Our target was a Rap1a immunity protein domain-containing protein from Sphingopyxis: MSVAAFLARAASVERLGPLALATPQGHRLKSEVIAAGKRYKARIDAQRKAGRKTTSCPPETGTLTPDQWLAHLRSYPAAARRSVSINTAFDALMKKRYPCPA

The starting binder was this nanobody, numbered sequentially along its chain: ELQLVESGGGLVQAGGSLTVSCAASGRTSDIIAIGWSRQAPGKERELVAGIIGKDRTVYADTVKGRFTISRDNAKNTLYLQMNSLKPEDTAMYYCAAALTWNLFTDGLYWGQGTQVTVSG

Backbone model:
Amino acid sequence: MSVAAFLARAASVERLGPLALATPQGHRLKSEVIAAGKRYKARIDAQRKAGRKTTSCPPETGTLTPDQWLAHLRSYPAAARRSVSINTAFDALMKKRYPCPA
Amino acid sequence: ELQLVESGGGLVQAGGSLTVSCAASGRTSDIIAIGWSRQAPGKERELVAGIIGKDRTVYADTVKGRFTISRDNAKNTLYLQMNSLKPEDTAMYYCAAALTWNLFTDGLYWGQGTQVTVSG
């Protein structure tokens, strides 16, 4: 799913805030972000198994609000949003939020 | 530890009125949004009405002008006044609340529901 597609779907339930999860669309959007997080975790684990420095250094349990996630997606220029997957956007967010020490 | 218990459902004729209630107990001061969803047989659950934050209300288009959501914070009770009821309003009505807003850990707290049946 692209950033553009995620944002278009999110617009239909955005006014509901936390209650968006009471709708099928809101539930599906949450599942997409959870899937992106799982892919990110697998990538970090693979880097550690290979003996490589990880691209980001997340805590054992992270926090991420819908507002933080949506703000990050909206930071992409409109022209780029169709070309960026939410998987790529999630990885970029984790690098921004959890940089590894030098 | 947040508990939600719905009541007030029943059988009512088309054109009639009914109020359903949701009593909240436990971590009620932590609620950031609370509302009503319904599920009719063979249909997906849909949000009917909600209160987000202090006083911002939202309604599904199918119930605007007929349903009114309200809250009594002293009693920790959410109400849905349903007027001009139609057979299409027949559903199990669920109370739902959000306490926190973390995508990885948070979902909604749900009650067990109260049945509303509109004959006509």

All the structures and binding effects that follow were predicted by computation, and none was measured.

The first design put L103I into the starting nanobody, our initial baseline, and predicted binding stayed about the same. In the binder's CDR3 loop, L103 lay against target V33, L64, T65 and P66, and made a backbone-to-backbone hydrogen bond with L64. Isoleucine, equally hydrophobic, kept all of that and also reached target W69. The extra contact brought no clear benefit, so leucine stayed.

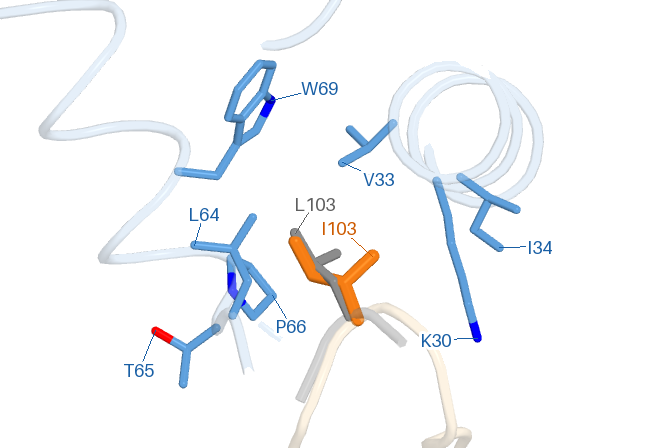
L103I is shown with target V33, L64, P66 and W69, with the old side chain in gray, the new one in orange and target residues in blue. These views use one predicted model apiece and draw its polar contacts as dashes; the discussion ignores those that don't recur across predictions.

With F104I+G107A, both in CDR3, predicted binding was again little changed. Binder F104 had rested on target I34, L64 and F90, whereas the smaller isoleucine met T63 and L64. Alanine at 107 only grazed target K30, and binder T105 gained a backbone hydrogen bond to that lysine. Gains and losses may have offset each other, and neither swap was kept.

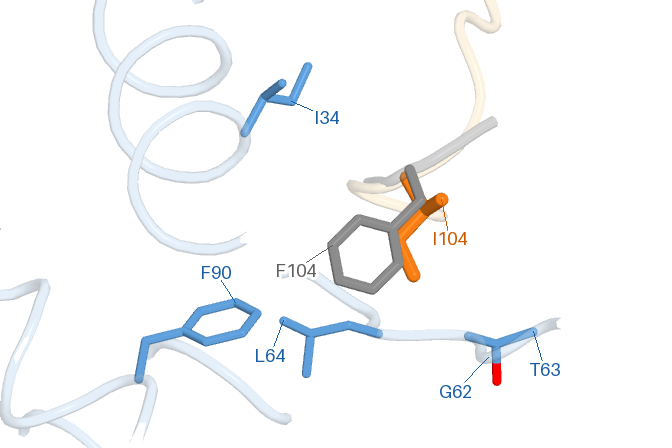
F104I is shown among target I34, T63, L64 and F90.

L103M was predicted to bind about as well as the baseline. The flexible methionine preserved leucine's contacts and backbone hydrogen bond while adding target W69, just as isoleucine had. This patch seemed to accept several hydrophobic shapes of similar size. The baseline stood.

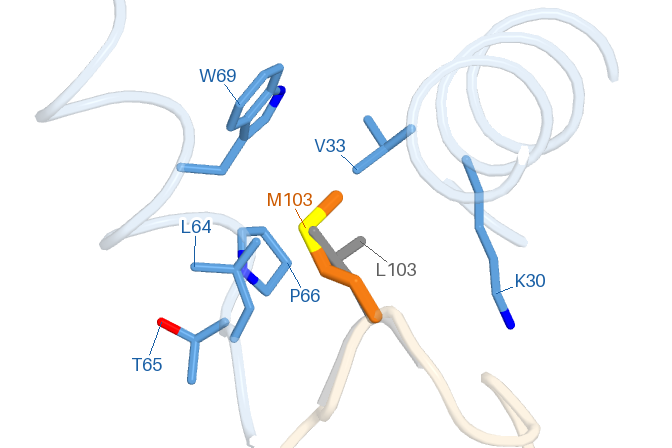
L103M appears beside target V33, L64, P66 and W69.

The CDR3 pair W101P+L108R was predicted to bind far worse. Binder W101 had covered target P18, L21 and P66, and binder L108 had leaned on target L21 and A22. The variant could not be placed reliably, so there were no new contacts to inspect. Proline may have distorted the loop, or arginine may have brought charge onto a nonpolar surface. Both swaps were dropped.

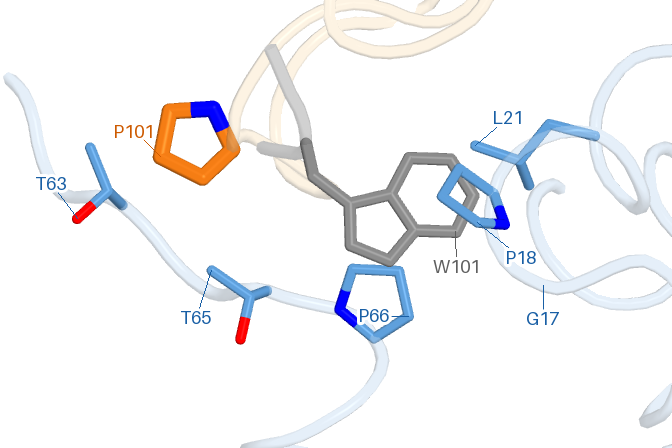
W101P is drawn with target P18, L21 and P66.

G35E, in CDR1, made predicted binding much weaker and was discarded. The glycine had only brushed target L19, and with glutamate no dependable binding arrangement emerged. A likely reading is that a long, charged side chain had no suitable room beside that leucine. A residue can matter by being small, even when it makes little contact.

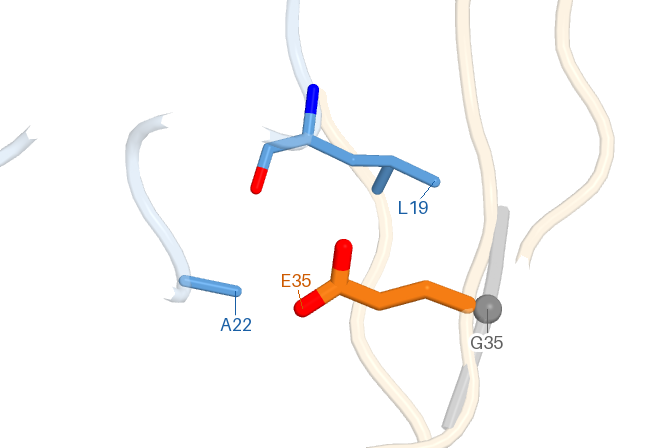
G35E is shown near target L19 and A22, with the variant superimposed on the earlier design's pose.

Next came W101L, which left predicted binding roughly where it was. Tryptophan's packing against target P18, L21 and P66 gave way to glancing contacts with L64, T65 and P66. The large ring was apparently dispensable here, which suggested that its loss alone had not caused the result with W101P+L108R. The baseline kept its tryptophan.

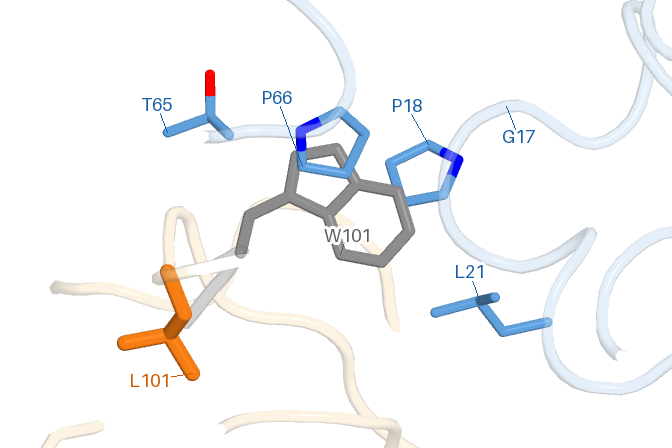
W101L appears with target P18, L21, T65 and P66.

G107S also made no appreciable difference to predicted binding. Glycine had skimmed target L21 and K30, and serine skimmed only K30. This CDR3 position seemed to lie at the rim of the interface, where a small side chain could fit without contributing much. The swap was not carried forward.

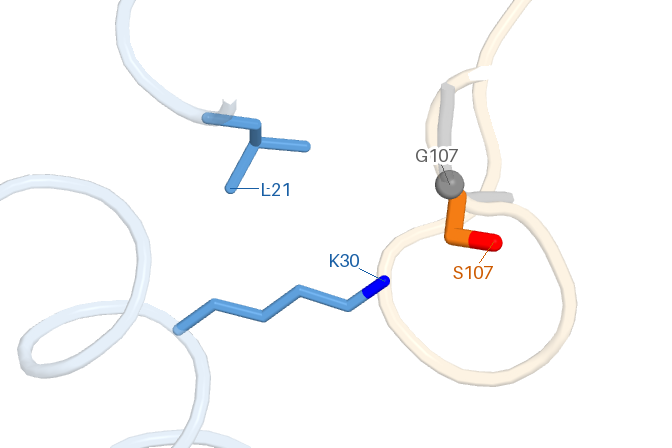
G107S is drawn near target L21 and K30.

For L108Q, predicted binding was far weaker. Leucine had sat against L21 and A22 on a target helix, and the glutamine variant had no trustworthy placement. Glutamine is close to leucine in size, but its amide needs hydrogen-bond partners that those side chains cannot offer. This single swap suggested a need for nonpolar character at binder position 108, and leucine was retained.

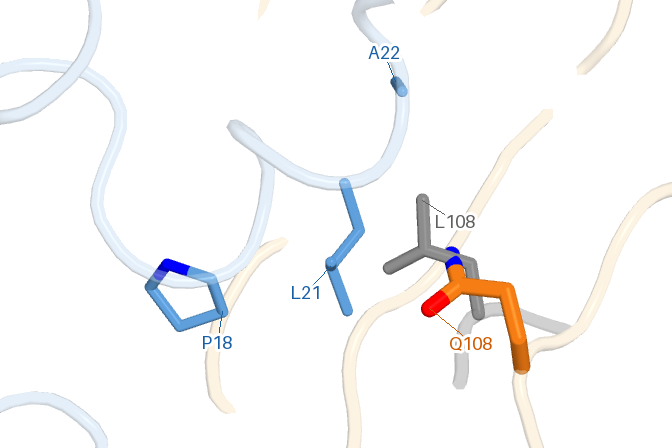
L108Q is shown with target P18, L21 and A22, with the variant overlaid on the earlier design's pose.

A98L+L103F, both in CDR3, was predicted to bind better and became the baseline. Alanine at 98 had hardly reached target P18, while leucine settled against P18 and L21. Phenylalanine at 103 kept the old contacts and backbone hydrogen bond, and added target K30 and W69.

Nearby, binder I52 gained target P18 and L19, and binder W101 formed a hydrogen bond to target D67. Binder A33 lost target P18, and binder L108 lost target L21. The larger hydrophobic side chains plausibly filled the interface more completely, but neither swap was tested alone, so the credit belonged to the pair.

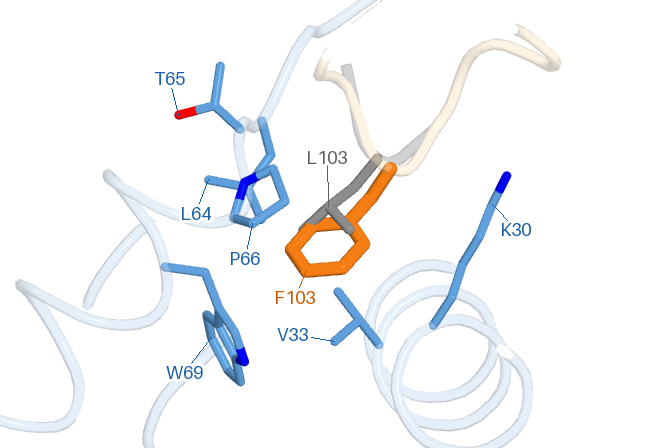
L103F appears among target K30, V33, L64, P66 and W69.

On that baseline, W101Y gave stronger predicted binding and was carried forward. Tyrosine met the same target residues as tryptophan, P18, L21, P66 and D67, and kept a hydrogen bond to D67. Elsewhere, binder I32 lost target P18, and binder I52 lost target L16. The contacts therefore did not explain the gain, although a smaller ring tipped with a hydroxyl may have suited the aspartate's position better.

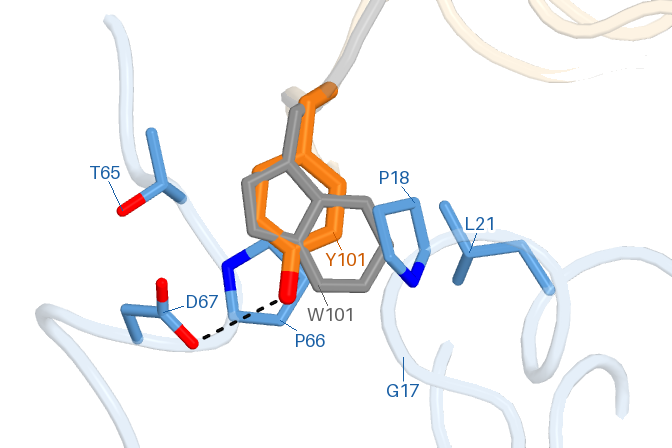
W101Y is drawn with target P18, L21, P66 and D67.

The design carrying Y59H+F103E was predicted to bind much worse. In CDR2, histidine preserved the hydrogen bond from the backbone of position 59 to target R15. At 103, glutamate gave up the ring's packing and the backbone bond to target L64, leaving only faint contact with T63, L64 and T65.

Its neighbors shifted too. Binder N102 lost its hold on target T63 and L64, and binder F104 traded target F90 for K30 and V33, while binder I52 regained target L16. A charge on a largely hydrophobic patch was the likelier cause, though the histidine could not be cleared. Neither swap was kept.

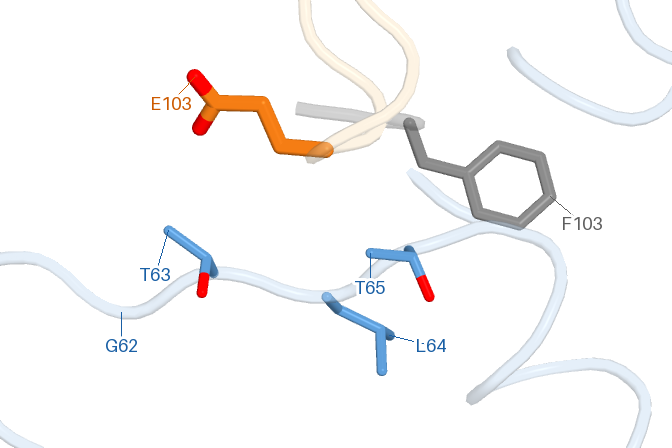
F103E is shown with target T63, L64 and T65, with the old binder superimposed on the new pose.

Predicted binding was also far weaker with F103V+L108I, and the baseline held. Valine retained target V33, L64, P66 and the backbone hydrogen bond, but no longer reached K30, T65 or W69. Isoleucine at 108 still touched target A22. Binder Y101 lost target L21, binder N102 lost its bond to target L64, and binder F104 exchanged target I34 for G62 and T63. Valine may have been too short to seat the loop, although the altered branching at 108 could also have contributed.

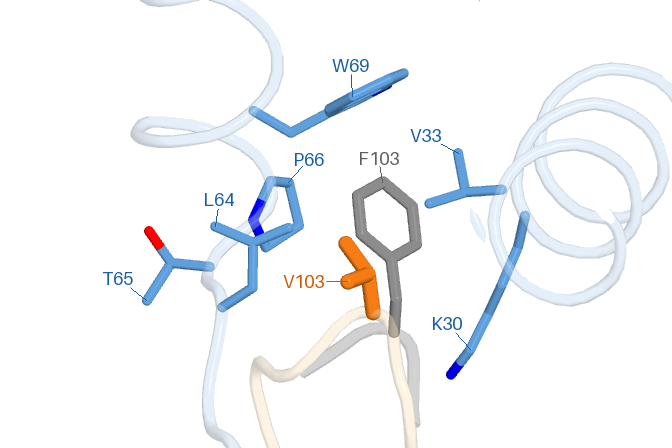
F103V appears beside target K30, V33, L64, P66 and W69.

F104W was predicted to bind neither better nor worse. Tryptophan covered target I34, L64 and F90, as phenylalanine had, and extended to T63. There was evidently room for a bigger aromatic ring but no clear reward for it, so phenylalanine remained.

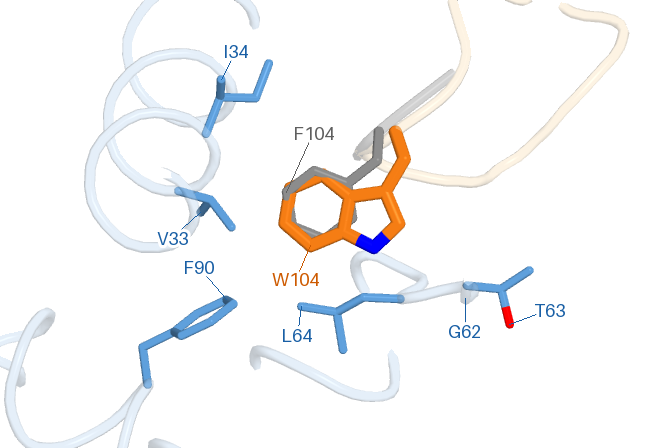
F104W is drawn among target I34, T63, L64 and F90.

With N102D in CDR3, predicted binding became stronger, giving a new baseline. Like asparagine, aspartate lay against target T63 and hydrogen-bonded to the backbone of L64. The added contact was elsewhere, between binder F104 and target V33. Aspartate has nearly the same shape as asparagine, and its charged carboxylate may have accepted the backbone hydrogen bond more strongly, though the contacts alone could not establish that.

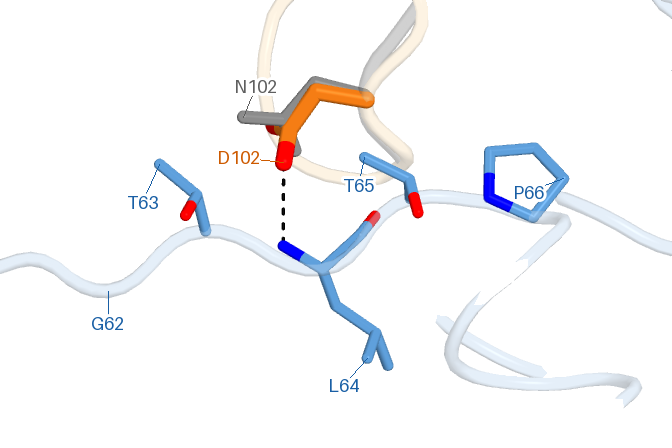
N102D is shown alongside target G62, T63, L64 and T65.

I52V+G107D was predicted to bind worse and was set aside. In CDR2, valine kept isoleucine's contacts with target P18 and L19. Position 107 had no consistent contact with the target as either glycine or aspartate, but binder T105 lost its backbone hydrogen bond to target K30. This design by itself could not show which swap was responsible.

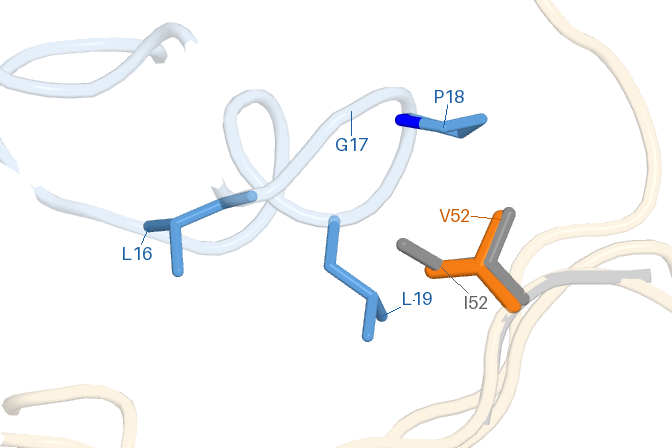
I52V appears with target L16, P18 and L19.

G107D alone likewise gave weaker predicted binding, so the aspartate was enough to do harm without I52V. Again it made no lasting target contact, and this time binder F104 lost target V33. Direct contacts offered no explanation. Since alanine and serine had been tolerated on the starting baseline, aspartate's charge or greater bulk may have unsettled CDR3. Glycine stayed.

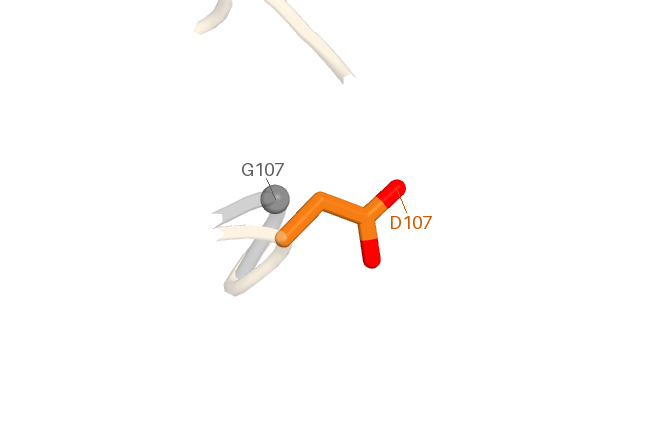
G107D is shown with no target residue near enough to be drawn.

A33I, in CDR1, left predicted binding far weaker and was rejected. Alanine had fitted against target L19, whereas the isoleucine variant yielded no reliable complex. Both side chains are nonpolar, so crowding was the more plausible problem. As with G35E, enlarging a small binder residue beside target L19 was poorly tolerated.

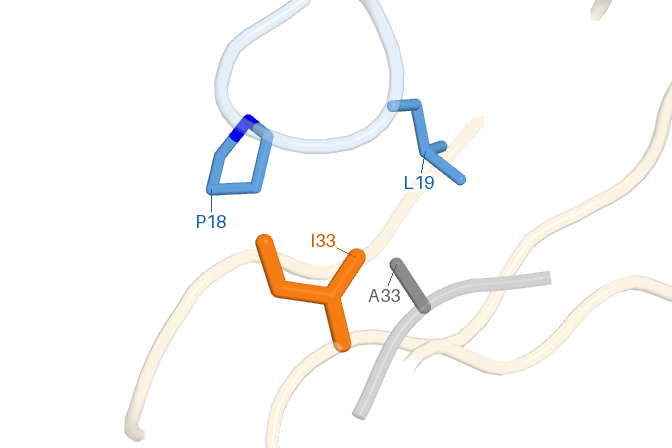
A33I is drawn beside target P18 and L19.

The best design overall carried A98L+W101Y+N102D+L103F. It had a confidently modelled interface and was predicted to bind far better than the starting nanobody. Its sequence was: ELQLVESGGGLVQAGGSLTVSCAASGRTSDIIAIGWSRQAPGKERELVAGIIGKDRTVYADTVKGRFTISRDNAKNTLYLQMNSLKPEDTAMYYCAALLTYDFFTDGLYWGQGTQVTVSG

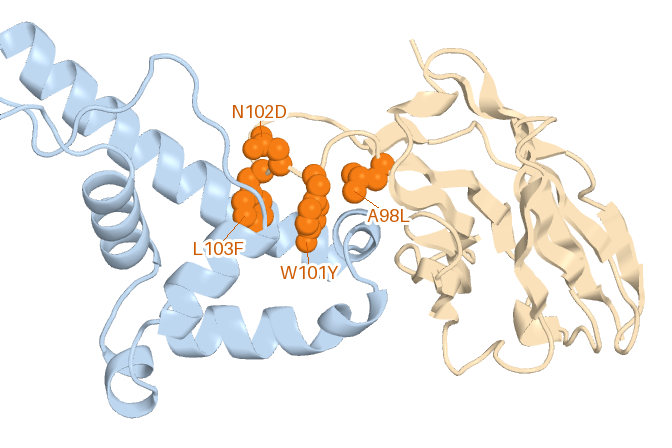
The whole final complex is shown with the target in pale blue, the binder in pale orange and the side chains that differ from the start as orange spheres.

So what did this target want from a binder? The predictions favored hydrophobic cover for its helical L16, P18, L19, L21 and A22, supplied by binder A33, L47, I52, V58, L98, L108 and W110. They also favored a CDR3 with tyrosine at 101, spanning target P18, L21 and P66 and bonding to D67, and aspartate at 102, engaging the backbone of target L64. Position 103 did best with phenylalanine, introduced together with L98, while 104 accepted several hydrophobic side chains, with the aromatic ones reaching target I34 and F90. Polar links completed the model: binder E44 formed a salt bridge with target R28, binder R56 and Y59 hydrogen-bonded to target R15, and the backbone of binder T105 bonded to target K30.

The predictions argued for keeping binder positions 33, 35 and 107 small and 108 a leucine. They disfavored extra bulk at 33, acidic side chains at 35 or 107, and a polar one at 108. On the less certain evidence of paired swaps, they also cautioned against proline at 101 and a short or charged side chain at 103.